# Mutations at the interface of a chitinase minibinder

The binder covers a surface of a Hyphomicrobiales chitinase that is built from several loops and their flanking helices. An exposed phenylalanine lies among the loops, surrounded by polar and charged side chains, many of them arginines and lysines. The starting design is a helical minibinder of 78 residues.

Target sequence: MAINRKSFFDYARGHLFDGSLKQAQVDGLTAILDKWEKEMPDADDRWLAYMLATAHHETGRTMQPVRETFAGSDDRAIAILERAFRTGRLPWVSRPYWRKDENGKSWLGRGLVQLTHEANYAKMADATGLDLTGKPELAMDLKTAVDILFYGMIHGSFTGRKLSDYFAGRKQAWENARRIINGEDKKMLVASYAREYYAAISYTTA

Starting design: MSLERAAELERRLRRLLAAAGPDIVGDLASMRVVGQFLDIVFEDGVEALAFYEEEDVIEVYEMLREMIRELRRLRRRR

The predicted pose of the binder on its target:
Amino acid sequence: MAINRKSFFDYARGHLFDGSLKQAQVDGLTAILDKWEKEMPDADDRWLAYMLATAHHETGRTMQPVRETFAGSDDRAIAILERAFRTGRLPWVSRPYWRKDENGKSWLGRGLVQLTHEANYAKMADATGLDLTGKPELAMDLKTAVDILFYGMIHGSFTGRKLSDYFAGRKQAWENARRIINGEDKKMLVASYAREYYAAISYTTA
Amino acid sequence: MSLERAAELERRLRRLLAAAGPDIVGDLASMRVVGQFLDIVFEDGVEALAFYEEEDVIEVYEMLREMIRELRRLRRRR
Repeated sequence: MAINRKSFFDYARGHLFDGSLKQAQVDGLTAILDKWEKEMPDADDRWLAYMLATAHHETGRTMQPVRETFAGSDDRAIAILERAFRTGRLPWVSRPYWRKDENGKSWLGRGLVQLTHEANYAKMADATGLDLTGKPELAMDLKTAVDILFYGMIHGSFTGRKLSDYFAGRKQAWENARRIINGEDKKMLVASYAREYYAAISYTTA
Repeated sequence: MSLERAAELERRLRRLLAAAGPDIVGDLASMRVVGQFLDIVFEDGVEALAFYEEEDVIEVYEMLREMIRELRRLRRRR
């Protein structure tokens, strides 16, 4: 059985995208649905719904990987972060991870869920087999960003909490699943997105 | 971009957010990269925006406008 794509996009367009979808949003949603159908045929649909909701929230509903600051390039993001750091707006940062290293690589935040700092890029590279330490800019590639989203949420790479902690059998913790990515702030908002995405999922009979 | 153009875009952003109101702005700021962008605008303003390409700021503005409509709709359903 396959996800009914027409039904999914019709519902999402009306309930989650204010009546219209841009091609980039369609591409992002499609990439997530394609990986799910290929790799997770017997998995819990609540996982899919919550991953969709997480990407929705973390990308400002663009459904595309985003660069920290929303800058259109690494060099612009680095300049913006450097100015913010020098003007005292980033007091919690002890190591300016955005500065290019000896190989010209920056570990600025990228992706559907923000991957930040060389150590986290390295851990994800080891886990996924993707060359994220040699080419951290790959975290802006849609397929790579979807791979990181799936792996991190399924295996608890971001906080130690994972999808199976909140969705299994009768367990259904839409609000508390926020802990997979971050703290609990706005957990009701992300849960509301997830419930809408769950309502959008149906299957073809043929 | 020029400081003159950055000043115009800052004014447009501030008007958009003021019209949205504090509850909606709070929802926007909870989105990590959006919150970061809003901090840059409100704390450093024109000089920070001048480091952006104009095109990128316009895209963020349009995204924020669309998100405000969505968040208003979701809040009405509660």

All structures and effects on binding described here are computational predictions, and none is a measurement. Each mutant is made from the running best, initially the starting design, and compared with it.

## The target's F70 loop and surrounding polar sites

The first mutant carries F37L in binder helix 3, and the predicted verdict is strongly destabilizing for binding. Binder F37 rests against target F70, whereas the leucine meets target R89 and the binder adopts a different pose. The contact between aromatic rings probably helps fix the binder's position.

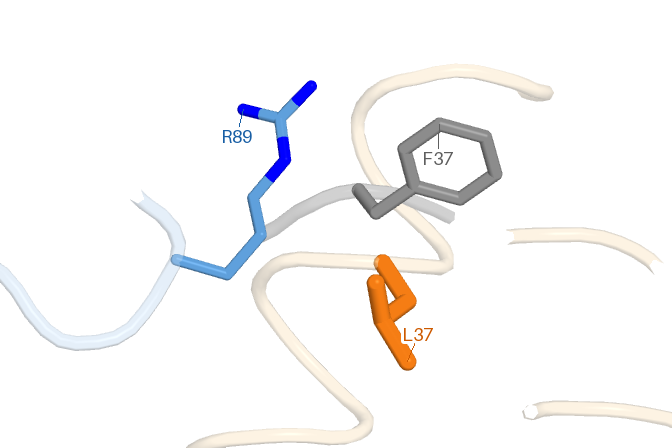
F37L near target R89, with the old binder overlaid on the new pose; in the close-ups, the old side chain is gray, the new one orange and target residues blue. Throughout, dashed lines are the polar contacts of just the one model drawn; the text follows the consensus of the predictions, so the two can differ.

In the E70L mutant, altered in helix 5, predicted binding is weaker than in the running best. Binder E70 hydrogen-bonds to target H56 and Y193 and forms a salt bridge with target R61. Leucine can do neither, and its contact with target L16 apparently fails to compensate. Binder V33 and M63 also lose touch with target T69 and T62, respectively.

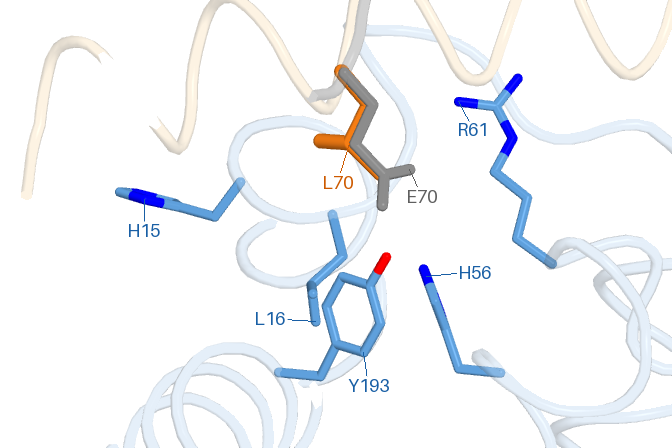
E70L among target H15, L16, H56, R61 and Y193.

With Q36T and F37V together in helix 3, the modelled grip on the target loosens sharply. The mutant cannot be placed reliably, so its contacts are unknown. Binder Q36 originally hydrogen-bonds to target E68 and the T69 backbone, beside the ring contact of binder F37. The shorter replacements may fail to reach this loop, although their effects cannot be separated.

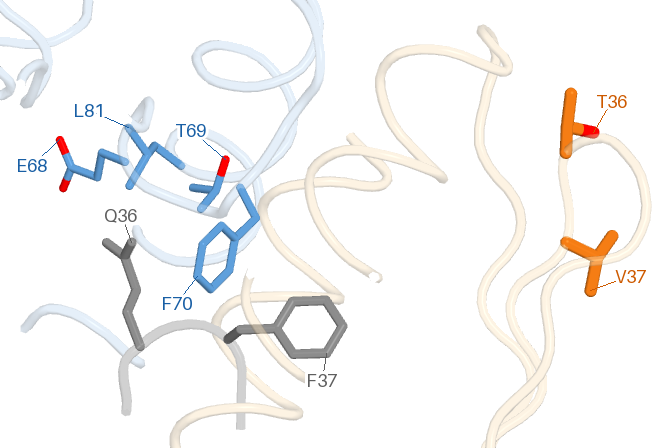
Q36T and F37V overlaid on the earlier pose, near target E68, T69, F70 and L81.

If D44K and D56Y are made, the binder is expected to bind far worse. Its position again becomes uncertain. Binder D44, in a loop, forms salt bridges with target R83 and R89, which would tend to repel a lysine. Binder D56, in helix 5, hydrogen-bonds to the target G72 backbone, where tyrosine may be too bulky. Either mutation could account for the loss.

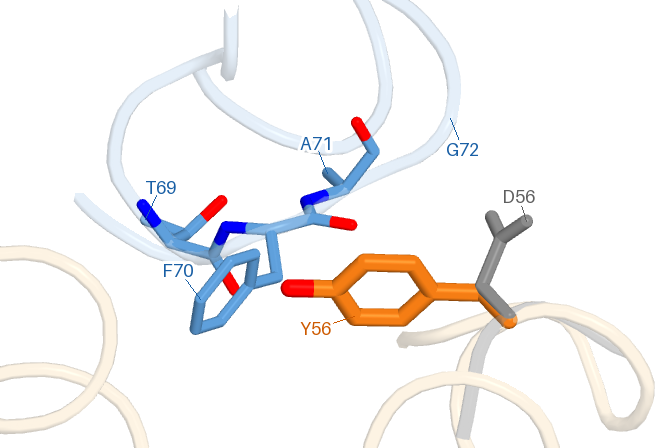
D56Y overlaid on the earlier pose, beside target T69, F70, A71 and G72.

The next mutant combines V33R in helix 3 with E66D in helix 5, and is predicted to destabilize binding. The arginine keeps the valine's contacts with target V66, F70 and Q114, loses those with E68 and T69, and hydrogen-bonds to the target G111 backbone. Binder E66 forms salt bridges with target K22 and R61, but the shorter aspartate only grazes R61. Lost reach is a plausible cost, though this pair does not isolate it.

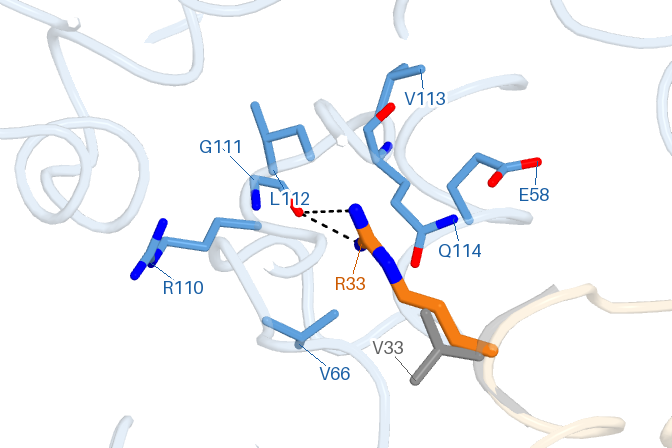
V33R with target E58, V66, G111, Q114 and neighboring residues.

## The margins of the central patch

In the E59R mutant, computed binding is stronger than in the running best. The glutamate, in helix 5, has no consistent target partner. The arginine only brushes target F70 and G72, while binder M63 loses contact with target G60. These contacts do not explain the gain, which might reflect relief of the negative charge near binder D56. E59R is carried forward.

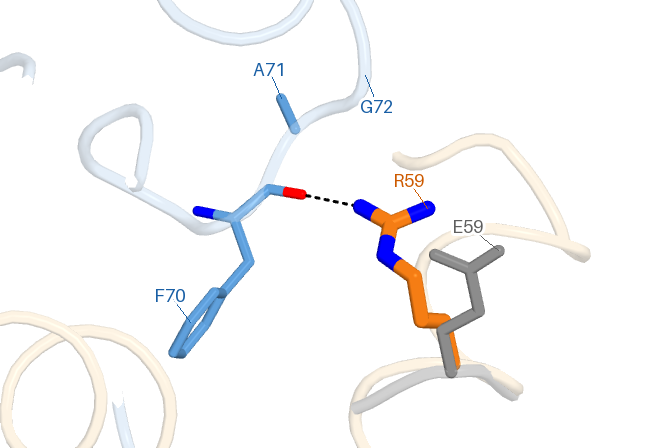
E59R beside target F70, A71 and G72.

With S30D in helix 2 and F51S in helix 4, the predicted grip loosens. Binder D30 keeps the serine's contact with target K186 and adds a salt bridge to it. Binder S51 retains the backbone hydrogen bond to target R76 but loses the ring's contacts with target A79 and R83. Binder V33 also parts from target T69, and binder E70 from target Y193. An added salt bridge thus does not guarantee a better design.

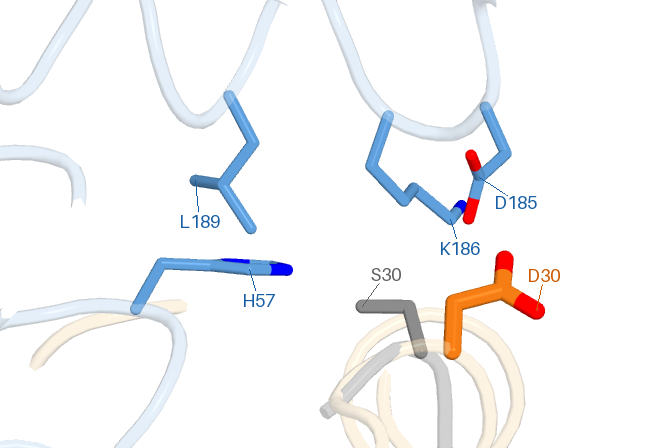
S30D near target H57, D185, K186 and L189.

If V34I is made in helix 3, the binder is expected to bind about equally well. Both side chains lie against target F70, so the extra carbon finds no new partner. Binder M63 regains target G60, while binder Q36 loses its side-by-side contact with target T69. The valine is retained.

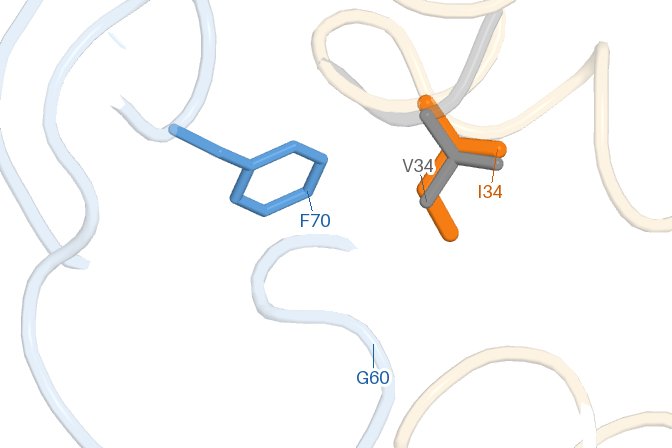
V34I beside target G60 and F70.

F51E, in helix 4, receives a predicted verdict of roughly neutral for binding. Like serine, glutamate keeps the backbone hydrogen bond to target R76 and gives up the contacts with target A79 and R83. The ring therefore appears dispensable. This casts suspicion on S30D in the earlier pair, although serine and glutamate need not behave alike. The running best keeps F51.

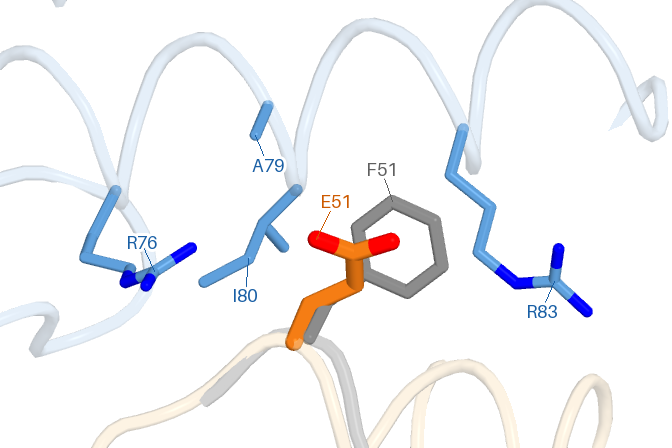
F51E near target R76, A79, I80 and R83.

## Helix 3 and the site around target E68

In the mutant combining V33R with the loop mutation V46P, predicted binding is stronger than in the running best. Binder R33 preserves the valine's contacts with target V66, E68, F70 and Q114, adding a salt bridge to E68 and hydrogen bonds to Q114 and T116. Its long carbon chain and charged tip seem suited to this partly nonpolar, partly polar site. Binder E43 gains a salt bridge with target R83, while binder positions 33 and 36 lose target T69 and binder M31 loses target H57.

Neither valine nor proline at binder position 46 contacts the target consistently, but proline may stiffen the loop. The arginine sits differently than in the mutant with E66D, which also lacks E59R and V46P, so the gain cannot be assigned to V33R alone. V33R and V46P are both carried forward.

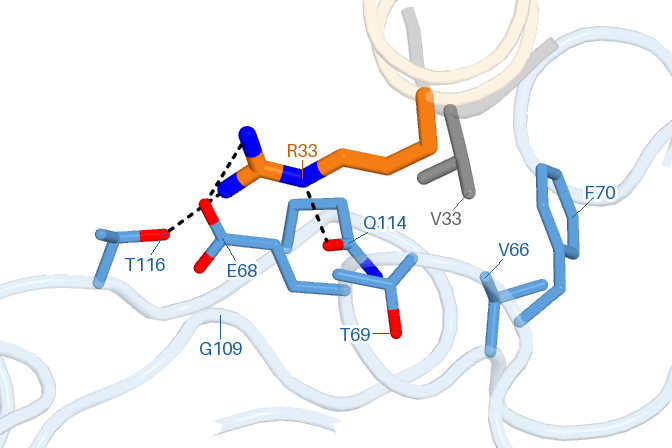
V33R among target V66, E68, T69, F70, G109, Q114 and T116.

With R33N and Q36M, the computed grip loosens greatly. Binder N33 still hydrogen-bonds to target Q114 but loses the E68 salt bridge and the T116 hydrogen bond. Binder M36 exchanges the glutamine's hydrogen bond to target E68 for a nonpolar contact with target L81, and binder E66 loses its salt bridge with target R61. Removing both polar links to target E68 is a likely contributor.

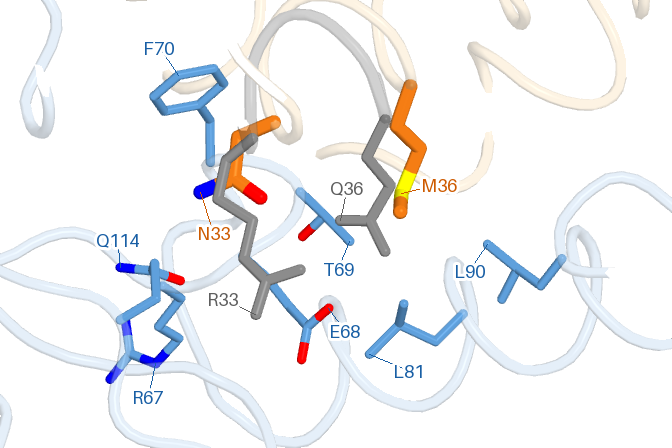
R33N and Q36M near target E68, T69, F70, L81 and Q114.

If F37Y and D39L are made in helix 3, the binder is expected to bind far worse. No dependable binding geometry emerges. Tyrosine adds a hydroxyl to the ring that meets target F70, and there may be no room for it. Leucine removes a charge from binder D39, which lies at the fringe of target R89 and W92. The pair does not reveal which matters more.

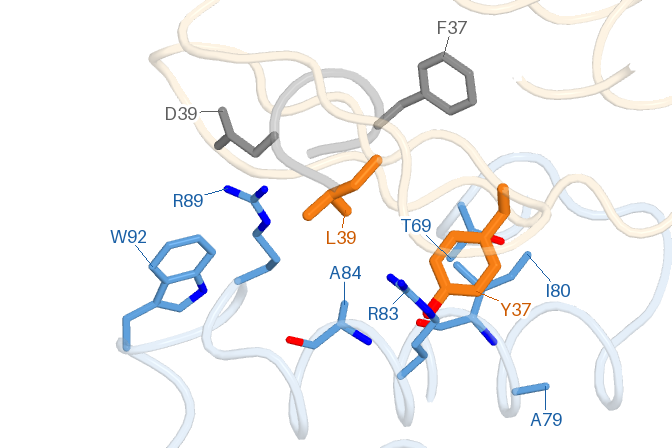
F37Y and D39L overlaid on the earlier pose, near target T69, I80, R83, R89 and W92.

## Contacts along the target's flanking helices

The mutant with E53D in a loop and L74R in helix 5 is predicted to be about neutral for binding. Binder D53 preserves the glutamate's salt bridge with target R76, suggesting that this site accepts either length. Binder R74 keeps the leucine's contact with target Y193 and adds a hydrogen bond to target S192. Neither mutation is retained.

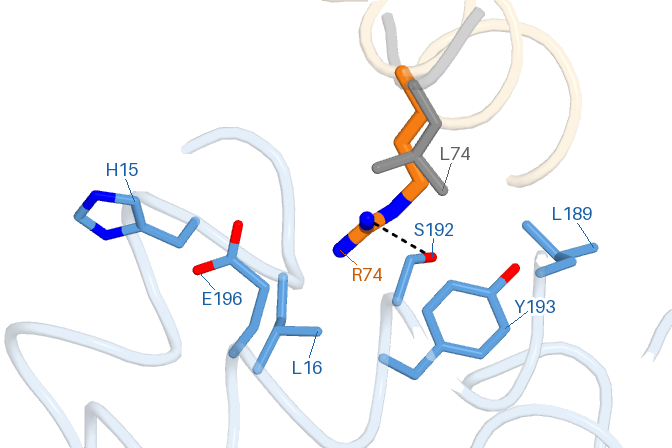
L74R, from the mutant with E53D, near target L189, S192, Y193 and E196.

In the A48M mutant, altered in helix 4, modelled binding is weaker than in the running best. The alanine only skims target R83, whereas methionine lies against both R83 and A84, and binder E43 gains close contact with target R89. The added contacts do not explain the loss, though the larger side chain may crowd this edge.

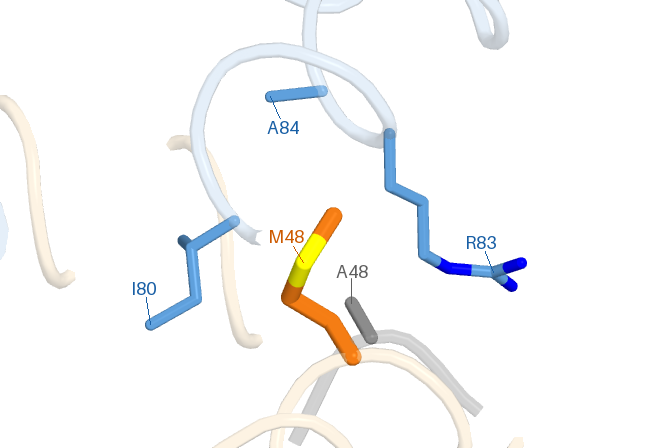
A48M against target I80, R83 and A84.

With M31E and D39E, the predicted grip loosens markedly. Binder M31, in a loop, nestles against target E58, T59, G60 and F70. Glutamate instead contacts target H57 and K186, hydrogen-bonding to the histidine, with its charge close to the like charge of target E58. Binder R33 also loses its polar links to target E68, Q114 and T116. Binder E39 remains marginal near target R89, making M31E the likelier, though unproven, cause.

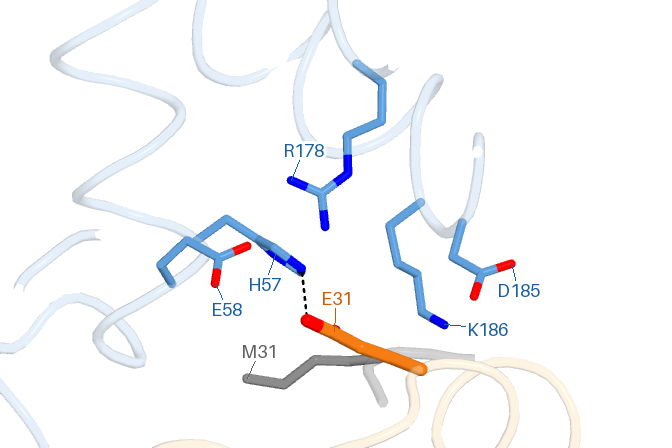
M31E near target H57, E58, R178, D185 and K186, with the old binder overlaid on the new pose.

If S30A is made in helix 2, the binder is expected to bind far worse. Alanine keeps the serine's contact with target K186, so local contacts do not explain the drop. Further away, the salt bridges from binder R33 to target E68 and from binder E66 to target R61 disappear. The serine hydroxyl may help shape the binder where it leads into helix 3.

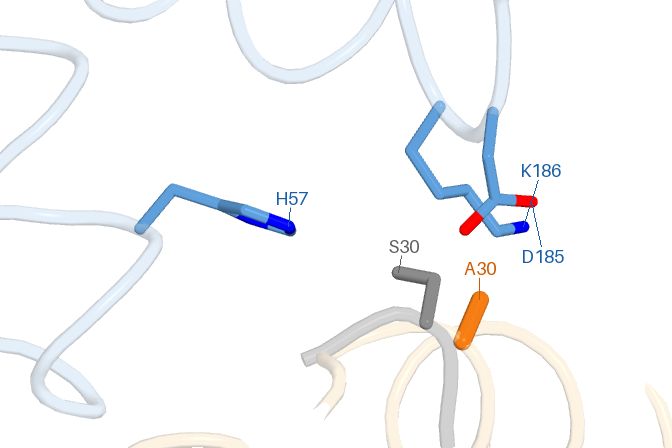
S30A near target H57, D185 and K186.

For D39M combined with E53L, the predicted verdict is strongly destabilizing for binding. The mutant's placement is too uncertain to assign contacts. Leucine cannot form the salt bridge from binder position 53 to target R76, and methionine removes the acid near target R89. Losing charge complementarity along this arginine-rich edge is a reasonable explanation, but neither mutation is isolated.

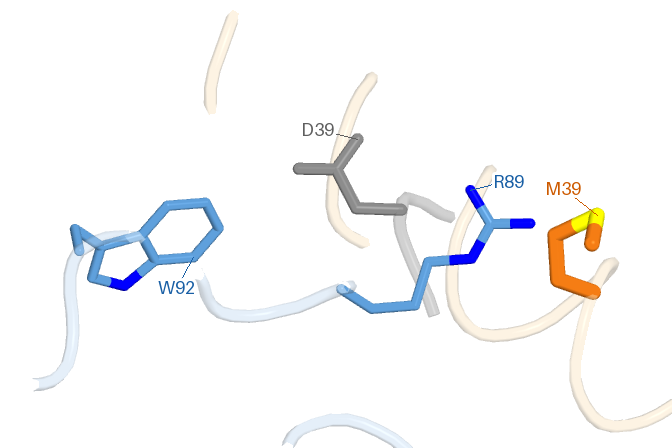
D39M overlaid on the earlier pose, near target R89 and W92.

In the mutant with L74R alone, computed binding is about as strong as in the running best. The arginine again preserves the contact with target Y193 and hydrogen-bonds to target S192, now also forming a salt bridge with target E196. Such peripheral bonds may do little more than replace interactions with water. The leucine is retained.

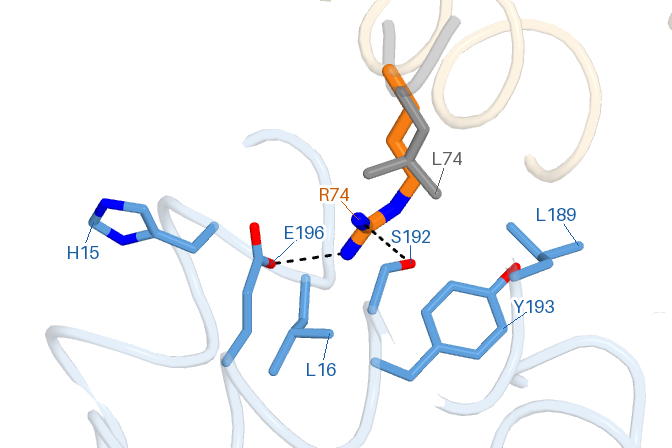
L74R alone, near target L189, S192, Y193 and E196.

## What the target wants from a binder

The overall best design carries V33R, V46P and E59R. It is predicted to bind far better than the starting design, with a confidently modelled interface.

Final design: MSLERAAELERRLRRLLAAAGPDIVGDLASMRRVGQFLDIVFEDGPEALAFYEEEDVIRVYEMLREMIRELRRLRRRR

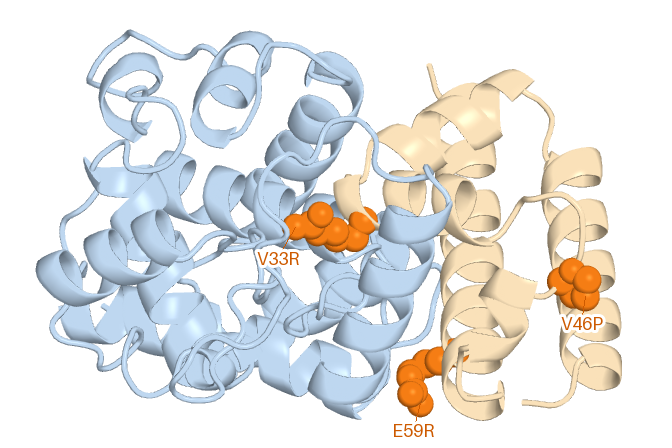
The final complex, with the target pale blue, the binder pale orange and side chains that differ from the start shown as orange spheres.

The predictions favor a nonpolar center around target F70, formed by binder M31, V34, F37, V60 and M63. Phenylalanine is preferred to leucine at position 37, while position 34 accepts valine or isoleucine. Next to this center, they favor the polar pairing of binder R33 and Q36 with target E68, with the arginine also reaching target Q114 and T116. They favor R33 in the company of binder P46, and arginine at binder position 59, for reasons the contacts leave partly open.

At the edges, the predictions favor acids facing the target's basic residues: binder E66 toward target K22 and R61, and glutamate or aspartate at binder position 53 toward target R76. The evidence for both comes from paired mutations. Single mutations support glutamate over leucine at binder position 70, serine over alanine at 30, and alanine over methionine at 48. Binder positions 51 and 74 appear more tolerant.

The predictions argue against placing an acid close to target E58, stripping polar partners from target E68, or replacing the acids along the arginine-rich edge with nonpolar or basic side chains. They also give little reason to add peripheral contacts for their own sake.